Reshaping a minibinder against L-dopachrome isomerase

The target was L-dopachrome isomerase from Clostridia, or possibly one domain of it. Its binding site consisted mostly of loops and brought both ends of the chain together with several aromatic side chains. The binder was a helical miniprotein of 85 residues. All structures and binding effects described here were predicted by a model, and none was measured in an experiment.

Target sequence: MPFINVKISENLSDTQVDNIKSRLGKAISLIPGKSEAWLMVNIQDNCKLYFKGTNDKPTAFTDVSIFGSAAKSDCENLTAAVCDILSEEASVPSDRSYVKFKFSDKWGYDGYMF

Starting binder sequence: DNLSDLKGFSGAEKKQIKRMIRPFYRIADDFEERVAGEQEEPEIRRTFETIRYIKKLLKEKLNSLTRSDVSFIASFLNYLMMNYA

Predicted structure:
């Protein structure tokens, strides 16, 4: 049960949003056992993002929440994929893109807590 | 999934048992579809066998589940969700 929450400084077209969502859906499988079938994606554009005190270049912050755990190497692979997706689809330079992971042992779905 | 006949559980416990059934079937069905070609892997095969066992319990013994049964199902569901959801 993963959630990817993308915050981007740029205005995004519907096509850019759909492309980012589709590519994130494929990329989540870089975490073993994860797939788009249980993935939730949020894409928030027009964010007032400042990095190194400036907002004059495209910037992004991506939160990846995962029920359970993942190996660091798998997180490294997904980080690279997220950076590539946002660079190619939204022109965010990879040196202005943060990717943060959070692992939880408390995750509810359909009114049940696992 | 009416658990009104299930004895030895509180109303709150019955609600919790009811709420785990649909998520169980959803992850079990998704797992079986995704890994159908990998059943020769021992952990995958054991997981398929455990899913089948639990499906049989839910189909045939829903109103006679023991606390041990419920604990086993809940623990296995946690395992499935952590590793395959």
């Amino acid at each position: 049960m993963p959630f990817i929450n993308v915050k981007i400084s740029e205005n995004l077209s519907d096509t850019q949003v759909d492309n980012i969502k589709s590519r994130l859906g494929k990329a989540i499988s870089l975490i073993p056992g994860k797939s788009e079938a249980w993935l939730m994606v949020n894409i928030q554009d027009n964010c007032k993002l400042y990095f190194k005190g400036t907002n004059d270049k495209p910037t992004a912050f991506t939160d990846v929440s995962i029920f359970g755990s993942a190996a660091k190497s798998d997180c490294e692979n997904l980080t690279a994929a997220v950076c590539d997706i946002l660079s190619e689809e939204a022109s965010v330079p990879s040196d202005r893109s943060y990717v943060k992971f959070k692992f939880s042992d408390k995750w509810g779905y359909d009114g049940y807590m696992f | 999934d009416n658990l009104s006949d299930l004895k030895g559980f509180s109303g709150a416990e019955k609600k919790q048992i009811k709420r785990m059934i649909r998520p169980f079937y959803r992850i079990a069905d998704d797992f079986e579809e995704r890994v159908a070609g990998e059943q020769e892997e021992p952990e995958i095969r054991r997981t398929f066998e455990t899913i089948r066992y639990i499906k049989k319990l839910l189909k045939e013994k829903l109103n006679s589940l023991t606390r041990s049964d419920v604990s086993f199902i809940a623990s296995f569901l946690n395992y499935l969700m952590m590793n395959y959801a």

The binder met the site with its first and third helices. Along the first, Arg19 and Met20 lay against the target's Tyr112, Arg22 formed a salt bridge with target Asp110, and Pro23 touched target Tyr109 and Phe114. Binder Arg26, Ile27 and Asp30 gathered around the target's Trp38, while Arg34 reached target Gly33 and Ser35. The third helix contributed Leu77, Asn78, Met81 and Met82, and just beyond it Ala85 met the target's Met1.

Each variant carried substitutions in the binder and was made from, and compared with, the incumbent, meaning the best design up to that point.

The first variant changed asparagine 78 to threonine in the third helix, and predicted binding was stronger. Asn78 had hydrogen-bonded to the backbone of the target's Phe114, whereas threonine only grazed that residue and target Phe67. Losing a bond did not explain the gain, although a compact, less polar side chain may have been easier to accommodate beside aromatic rings. The Thr78 variant became the incumbent.

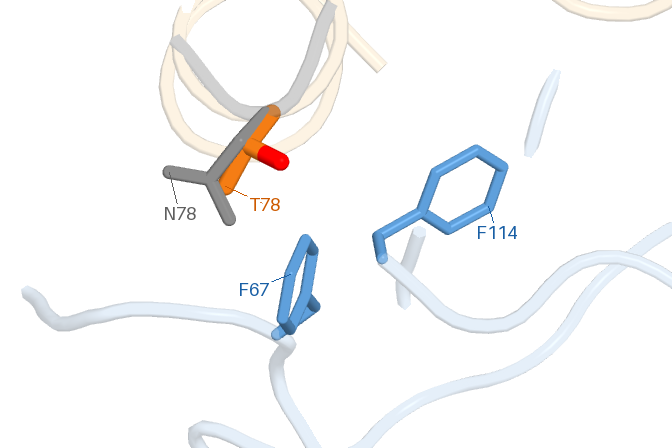
Asparagine 78 to threonine near target Phe67 and Phe114, with the old side chain in gray, the new one in orange and target residues in blue. The close-ups each come from a single predicted structure, whose polar contacts are dashed; a bond that most other predictions lack is treated as absent in the text.

Changing arginine 26 to proline, in the first helix, was predicted to be harmful. Arg26 had rested against the target's Trp38 and Tyr109 and hydrogen-bonded to the latter, while proline kept only a faint contact with Trp38. Proline also lacks the amide hydrogen that a helix uses for its own backbone bonds, so the cost may have come from disturbing the helix.

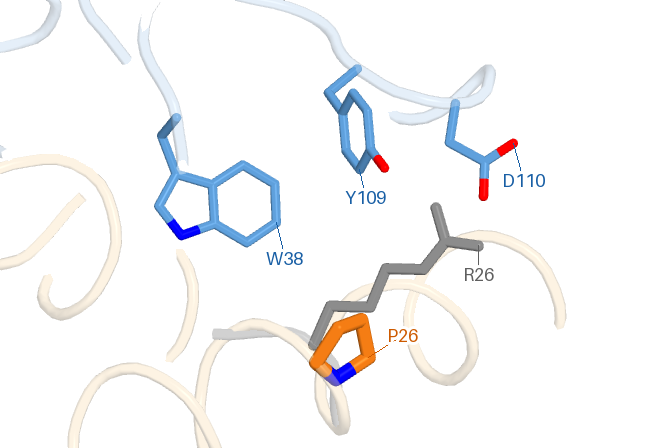
Arginine 26 to proline, with target Trp38, Tyr109 and Asp110.

At the binder's C-terminus, alanine 85 to arginine made the design far less likely to bind, by the model. In the incumbent, Ala85 nestled against the target's Trp38 and used its backbone to hydrogen-bond with target Met1 and Lys34. With arginine, the model could not place the binder reliably. A long, charged side chain plausibly did not fit where the backbones approached so closely.

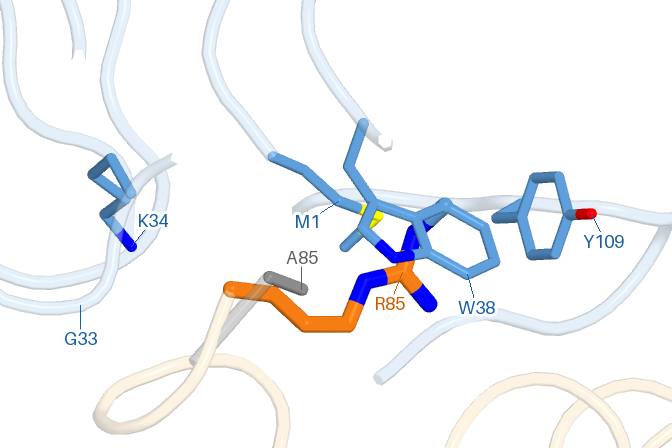
Alanine 85 to arginine, with target Met1, Lys34 and Trp38.

The next variant combined arginine 19 to glycine, arginine 22 to lysine and proline 23 to glutamate, all in the first helix. Predicted binding was weaker. Lys22 preserved the salt bridge to the target's Asp110, but Gly19 gave up most of the contact with target Tyr112, and Glu23 put a negative charge close to that same aspartate. Charge repulsion and the flexibility of glycine were both reasonable suspects, though their effects could not be separated.

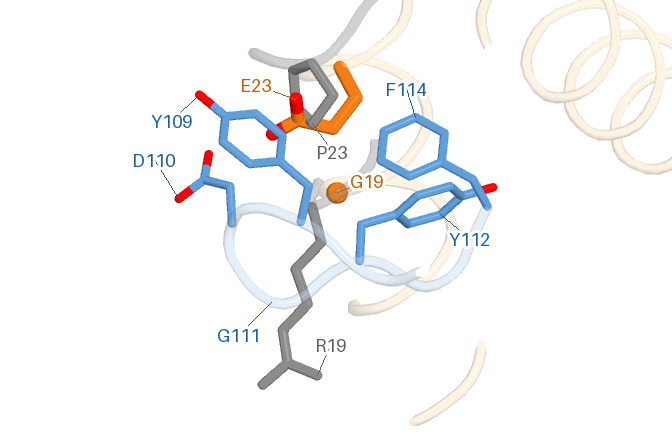
Proline 23 to glutamate and arginine 19 to glycine, with target Tyr109, Asp110, Tyr112 and Phe114.

Methionine 81 to glutamine, in the third helix, was predicted to be strongly deleterious. Met81 had sat among the target's Met1, Trp38, Phe67 and Phe114. Glutamine lost the tryptophan contact while keeping the others, and its backbone gained a hydrogen bond to target Lys34. Because the side chains are similar in length, polarity was the likely problem: an amide buried among hydrophobic groups gives up water and gets little in return.

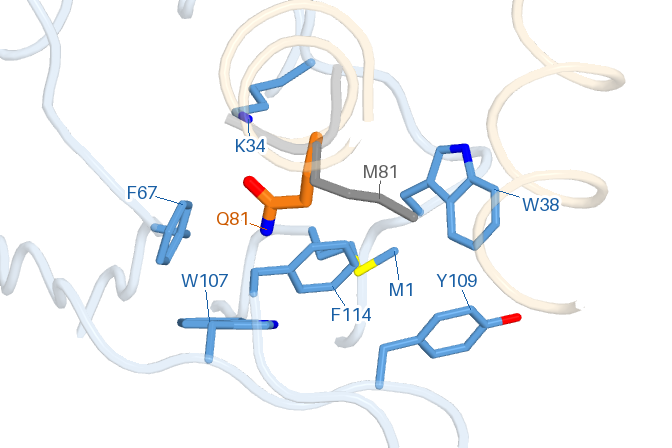
Methionine 81 to glutamine, with target Met1, Lys34, Trp38, Phe67 and Phe114.

Arginine 26 to leucine, leucine 77 to phenylalanine and alanine 85 to arginine were then made together, and predicted binding was much weaker. The original residues had touched the target's Trp38, Tyr109, Tyr112 and Phe114 and secured the binder's tail at target Met1. No dependable arrangement of the new complex emerged. Arg85 had done the same alone and could have sufficed here, so little was learned about its companions.

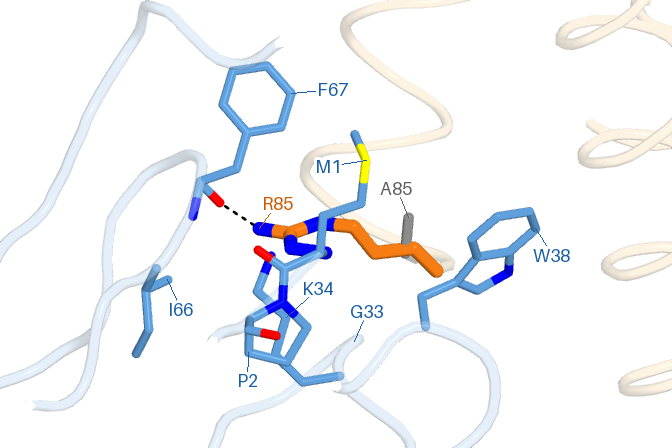
Alanine 85 to arginine in the combined variant, with target Met1, Pro2, Trp38 and Phe67.

With aspartate 30 to isoleucine in the first helix, the model judged the design less likely to bind. Asp30 had hydrogen-bonded to the target's Trp38, and isoleucine replaced that bond with nonpolar contact. Tryptophan is largely hydrophobic, but its ring NH is a hydrogen-bond donor, and the result suggested that this position benefited from offering it an acceptor.

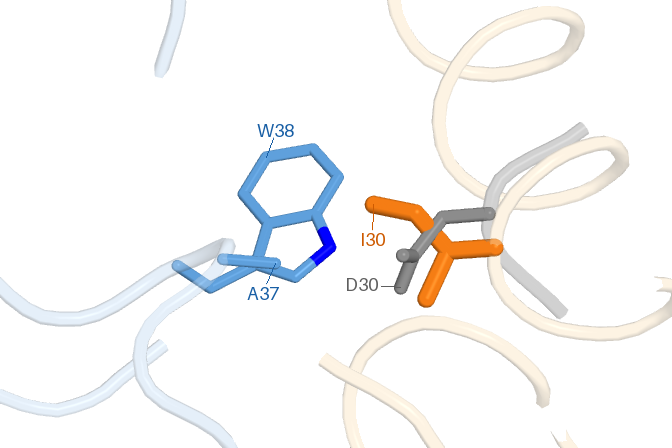
Aspartate 30 to isoleucine, with target Ala37 and Trp38.

Near the end of the third helix, asparagine 83 to aspartate was predicted to be very harmful. Asn83 had only brushed the target's Pro32, Gly33 and Lys34, and aspartate still brushed the proline and glycine. Elsewhere, binder Arg26 and Met81 came away from target Trp38, and Arg34 lost its bond to target Gly33. The local contacts did not explain so large an effect, though a negative charge is generally unfavorable at a helix's C-terminal end.

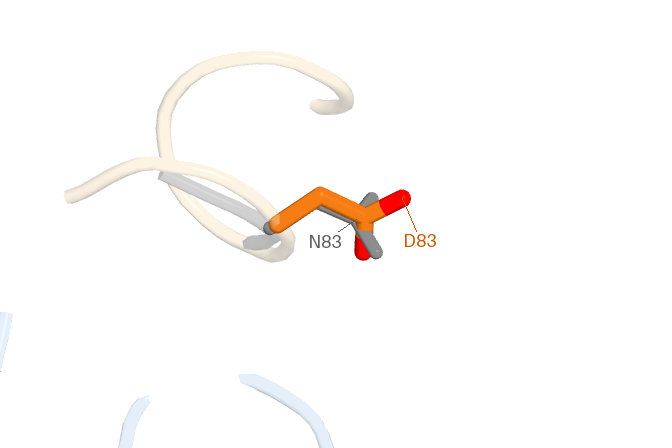
Asparagine 83 to aspartate, with no target residue near enough to be drawn.

One position along, tyrosine 84 to asparagine also left predicted binding much weaker. Tyr84 had made light contact with the target's Gly33 and Trp38, and asparagine retained only the former. Target Gly33 exchanged its hydrogen bond with binder Arg34 for one with the backbone of binder Ala85. The aromatic ring may have helped hold the binder's end in shape, a role that its sparse target contacts would not reveal.

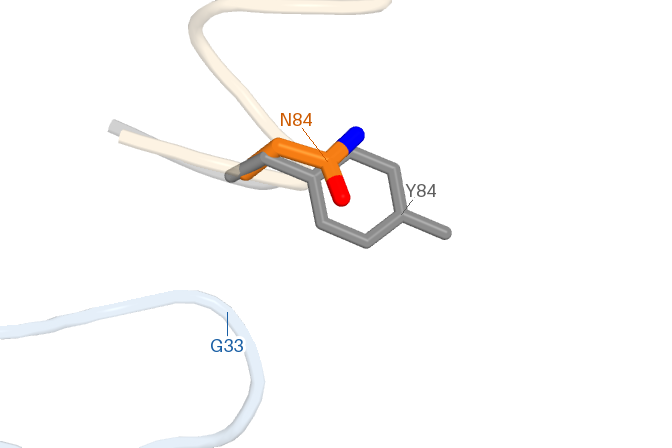
Tyrosine 84 to asparagine, with target Gly33.

A variant joining methionine 81 to tyrosine, methionine 82 to phenylalanine and alanine 85 to isoleucine was far less likely to bind, according to the model. The replaced residues had fitted against the target's Met1, Trp38, Phe67, Gly68 and Phe114, and their successors yielded no trustworthy binding geometry. All three substitutions added bulk to one short stretch, which pointed to crowding without singling out any of them.

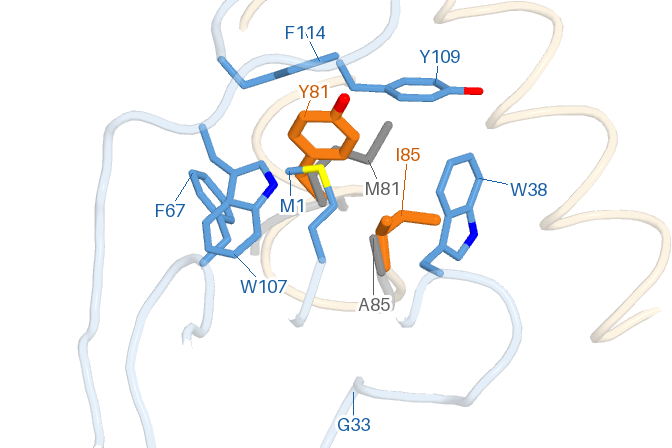
Methionine 81 to tyrosine and alanine 85 to isoleucine, with target Met1, Trp38, Phe67 and Phe114.

Arginine 26 to alanine was predicted to be neutral, and the incumbent stayed. Alanine still lay against the target's Trp38 but lost both the packing and the hydrogen bond with target Tyr109. Those interactions were apparently dispensable. Since alanine suits a helix well, the comparison supported the idea that proline's earlier penalty came from its effect on the backbone.

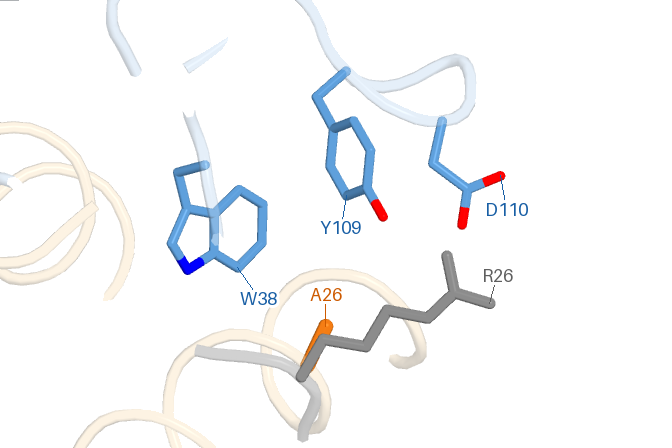
Arginine 26 to alanine, with target Trp38, Tyr109 and Asp110.

In the third helix, leucine 77 to valine left predicted binding about the same and was not carried forward. Leucine had spanned the target's Tyr112 and Phe114, while the shorter valine reached only Phe114. A smaller hydrophobic group seemed sufficient, perhaps because binder Arg19 and Met20 also covered the tyrosine.

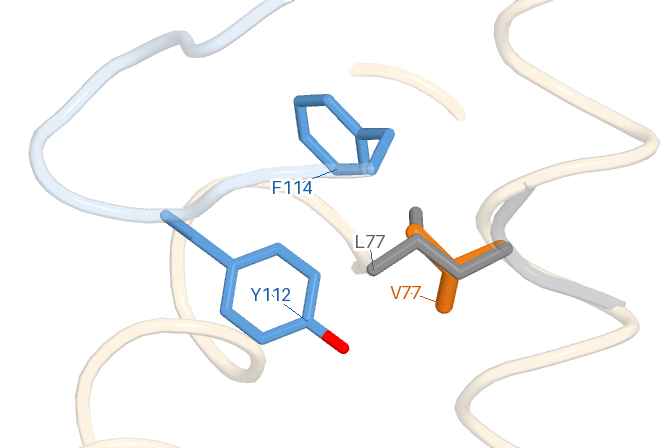
Leucine 77 to valine, with target Tyr112 and Phe114.

Together, arginine 22 to glutamine, arginine 34 to histidine and alanine 74 to leucine were predicted to be highly deleterious. On the first helix, Gln22 reduced the salt bridge with the target's Asp110 to a hydrogen bond, and His34 lost the bond to the backbone of target Gly33. On the third, Leu74 made fuller contact with target Tyr112, while binder Arg19 lost its own. The new packing may have been poor compensation for the polar interactions surrendered, but no substitution was tested alone.

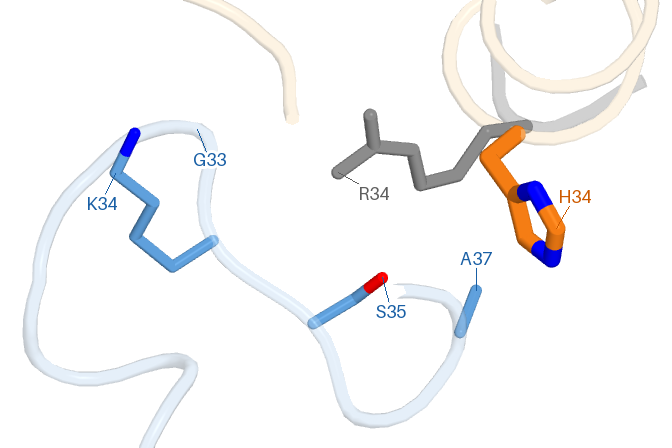
Arginine 34 to histidine, with target Gly33, Lys34, Ser35 and Ala37.

Predicted binding was weaker after changing methionine 82 to glutamine. This third-helix position kept its backbone hydrogen bond to the target's Lys34 and its contact with target Phe67, but no longer lay against target Gly68. Binder Arg34 and Ala85 also lost bonds to the target's Gly33 and Lys34, respectively. Methionine's flexible, nonpolar chain probably matched this surface better than an amide did.

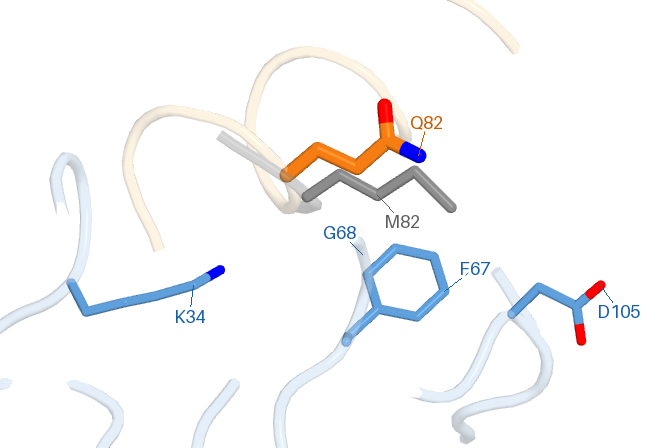
Methionine 82 to glutamine, with target Lys34, Phe67, Gly68 and Asp105.

Valine 35 to tyrosine, in the first helix, was predicted to be beneficial. Valine had made no consistent contact with the target, and tyrosine only skimmed target Gly33, which hardly accounted for the gain. Removing a beta-branched residue may have steadied the helix, or the ring may have improved packing within the binder. The new incumbent carried both Tyr35 and Thr78.

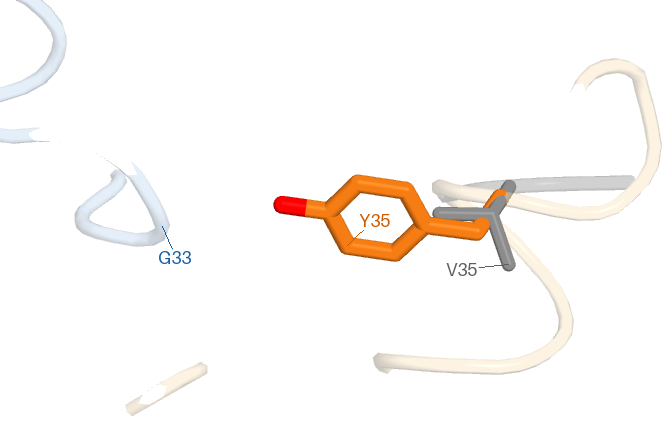
Valine 35 to tyrosine, with target Gly33.

On that background came alanine 74 to isoleucine, methionine 81 to tyrosine and tyrosine 84 to phenylalanine, a third-helix combination whose predicted binding was far weaker. Positions 74 and 84 kept their marginal contacts. Tyr81 touched everything methionine had and added the target's Tyr109, but binder Pro23 lost target Phe114 and Arg26 lost target Trp38. The large ring may have displaced the first helix, although the accompanying substitutions left that uncertain.

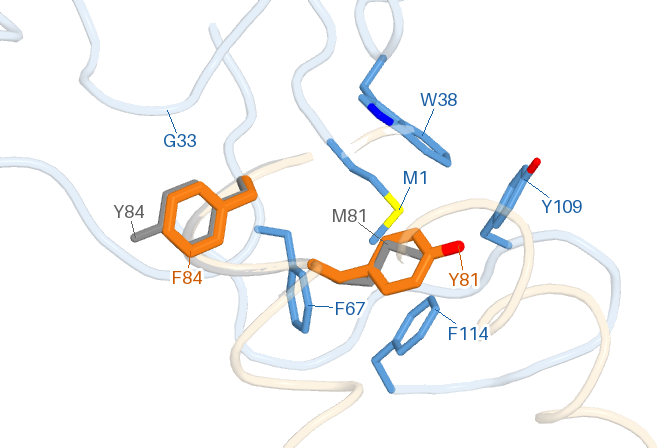
Methionine 81 to tyrosine and tyrosine 84 to phenylalanine, with target Met1, Trp38, Phe67, Tyr109 and Phe114.

Another variant brought together methionine 20 to isoleucine, aspartate 30 to tyrosine and alanine 74 to asparagine. By the model, it was much less likely to bind. Ile20 maintained contact with the target's Tyr112, and Asn74 added a hydrogen bond to it. Tyr30 leaned on target Ala37 and Trp38 but bonded to target Ser35 in place of the tryptophan, while binder Pro23, Arg26 and Arg34 each lost interactions. The missing bond to Trp38 echoed the Ile30 variant and could have been part of the cause.

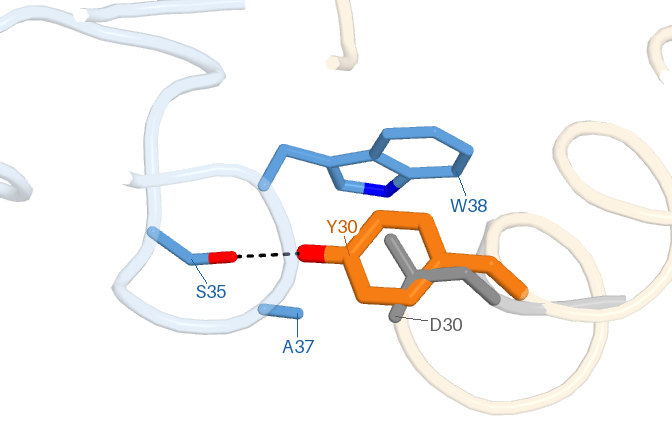
Aspartate 30 to tyrosine, with target Ser35, Ala37 and Trp38.

The combination of aspartate 30 to glutamate, methionine 81 to alanine and tyrosine 84 to phenylalanine was predicted to be helpful, and it became the incumbent. Glu30 kept the hydrogen bond to the target's Trp38, and its longer chain also settled against that ring and target Ala37. Ala81 retained target Phe67 and Phe114 but let go of Met1 and Trp38, and Phe84 made the same light contacts as tyrosine.

Around them, binder Ile27 gained contact with target Met1 and Phe114, and Ala85 with Met1, suggesting that neighbors filled the space methionine had left. Binder Pro23 and Arg26 lost the same contacts as in the variant with Tyr81 and Phe84, so those losses alone were unlikely to explain that earlier result. The benefit here could be assigned only to the three substitutions as a set.

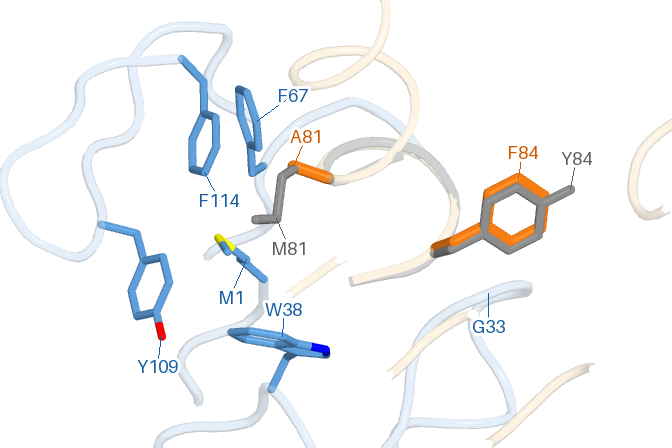
Methionine 81 to alanine and tyrosine 84 to phenylalanine, with target Met1, Gly33, Trp38, Phe67 and Phe114.

That variant was the best design overall, with predicted binding far stronger than at the start and an interface modelled with confidence. It differed from the starting binder by Glu30, Tyr35, Thr78, Ala81 and Phe84.

Final binder sequence: DNLSDLKGFSGAEKKQIKRMIRPFYRIADEFEERYAGEQEEPEIRRTFETIRYIKKLLKEKLNSLTRSDVSFIASFLTYLAMNFA

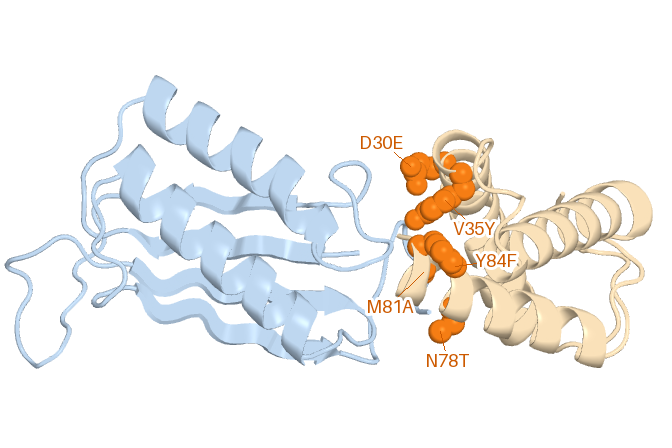
The whole final complex, with the target in pale blue, the binder in pale orange and side chains that differ from the start as orange spheres.

The predictions favored a binder that covered the target's Met1, Trp38, Phe67 and Phe114 with nonpolar side chains of modest size, supplied by Ile27, Leu77, Ala81, Met82 and Ala85. Position 77 tolerated valine, position 82 preferred methionine to glutamine, and position 81 accommodated methionine or, alongside other substitutions, alanine. Position 85 fared best small, with its backbone bonded to the target. Around this center, the favored designs kept an acidic acceptor at binder position 30 for target Trp38, a positive charge at 22 for target Asp110, and Arg34 for the backbone of target Gly33, though the last two were changed only in combinations. Binder Arg19 and Met20 covered target Tyr112, whereas the long side chain of Arg26 was expendable.

Binder positions with little target contact also mattered: the model preferred threonine at 78, tyrosine at 35, asparagine over aspartate at 83, and an aromatic ring at 84. It disfavored proline at 26, isoleucine at 30, glutamine at 81 or 82, and arginine at 85, along with combinations that added bulk at 81 or placed a negative charge beside the target's Asp110.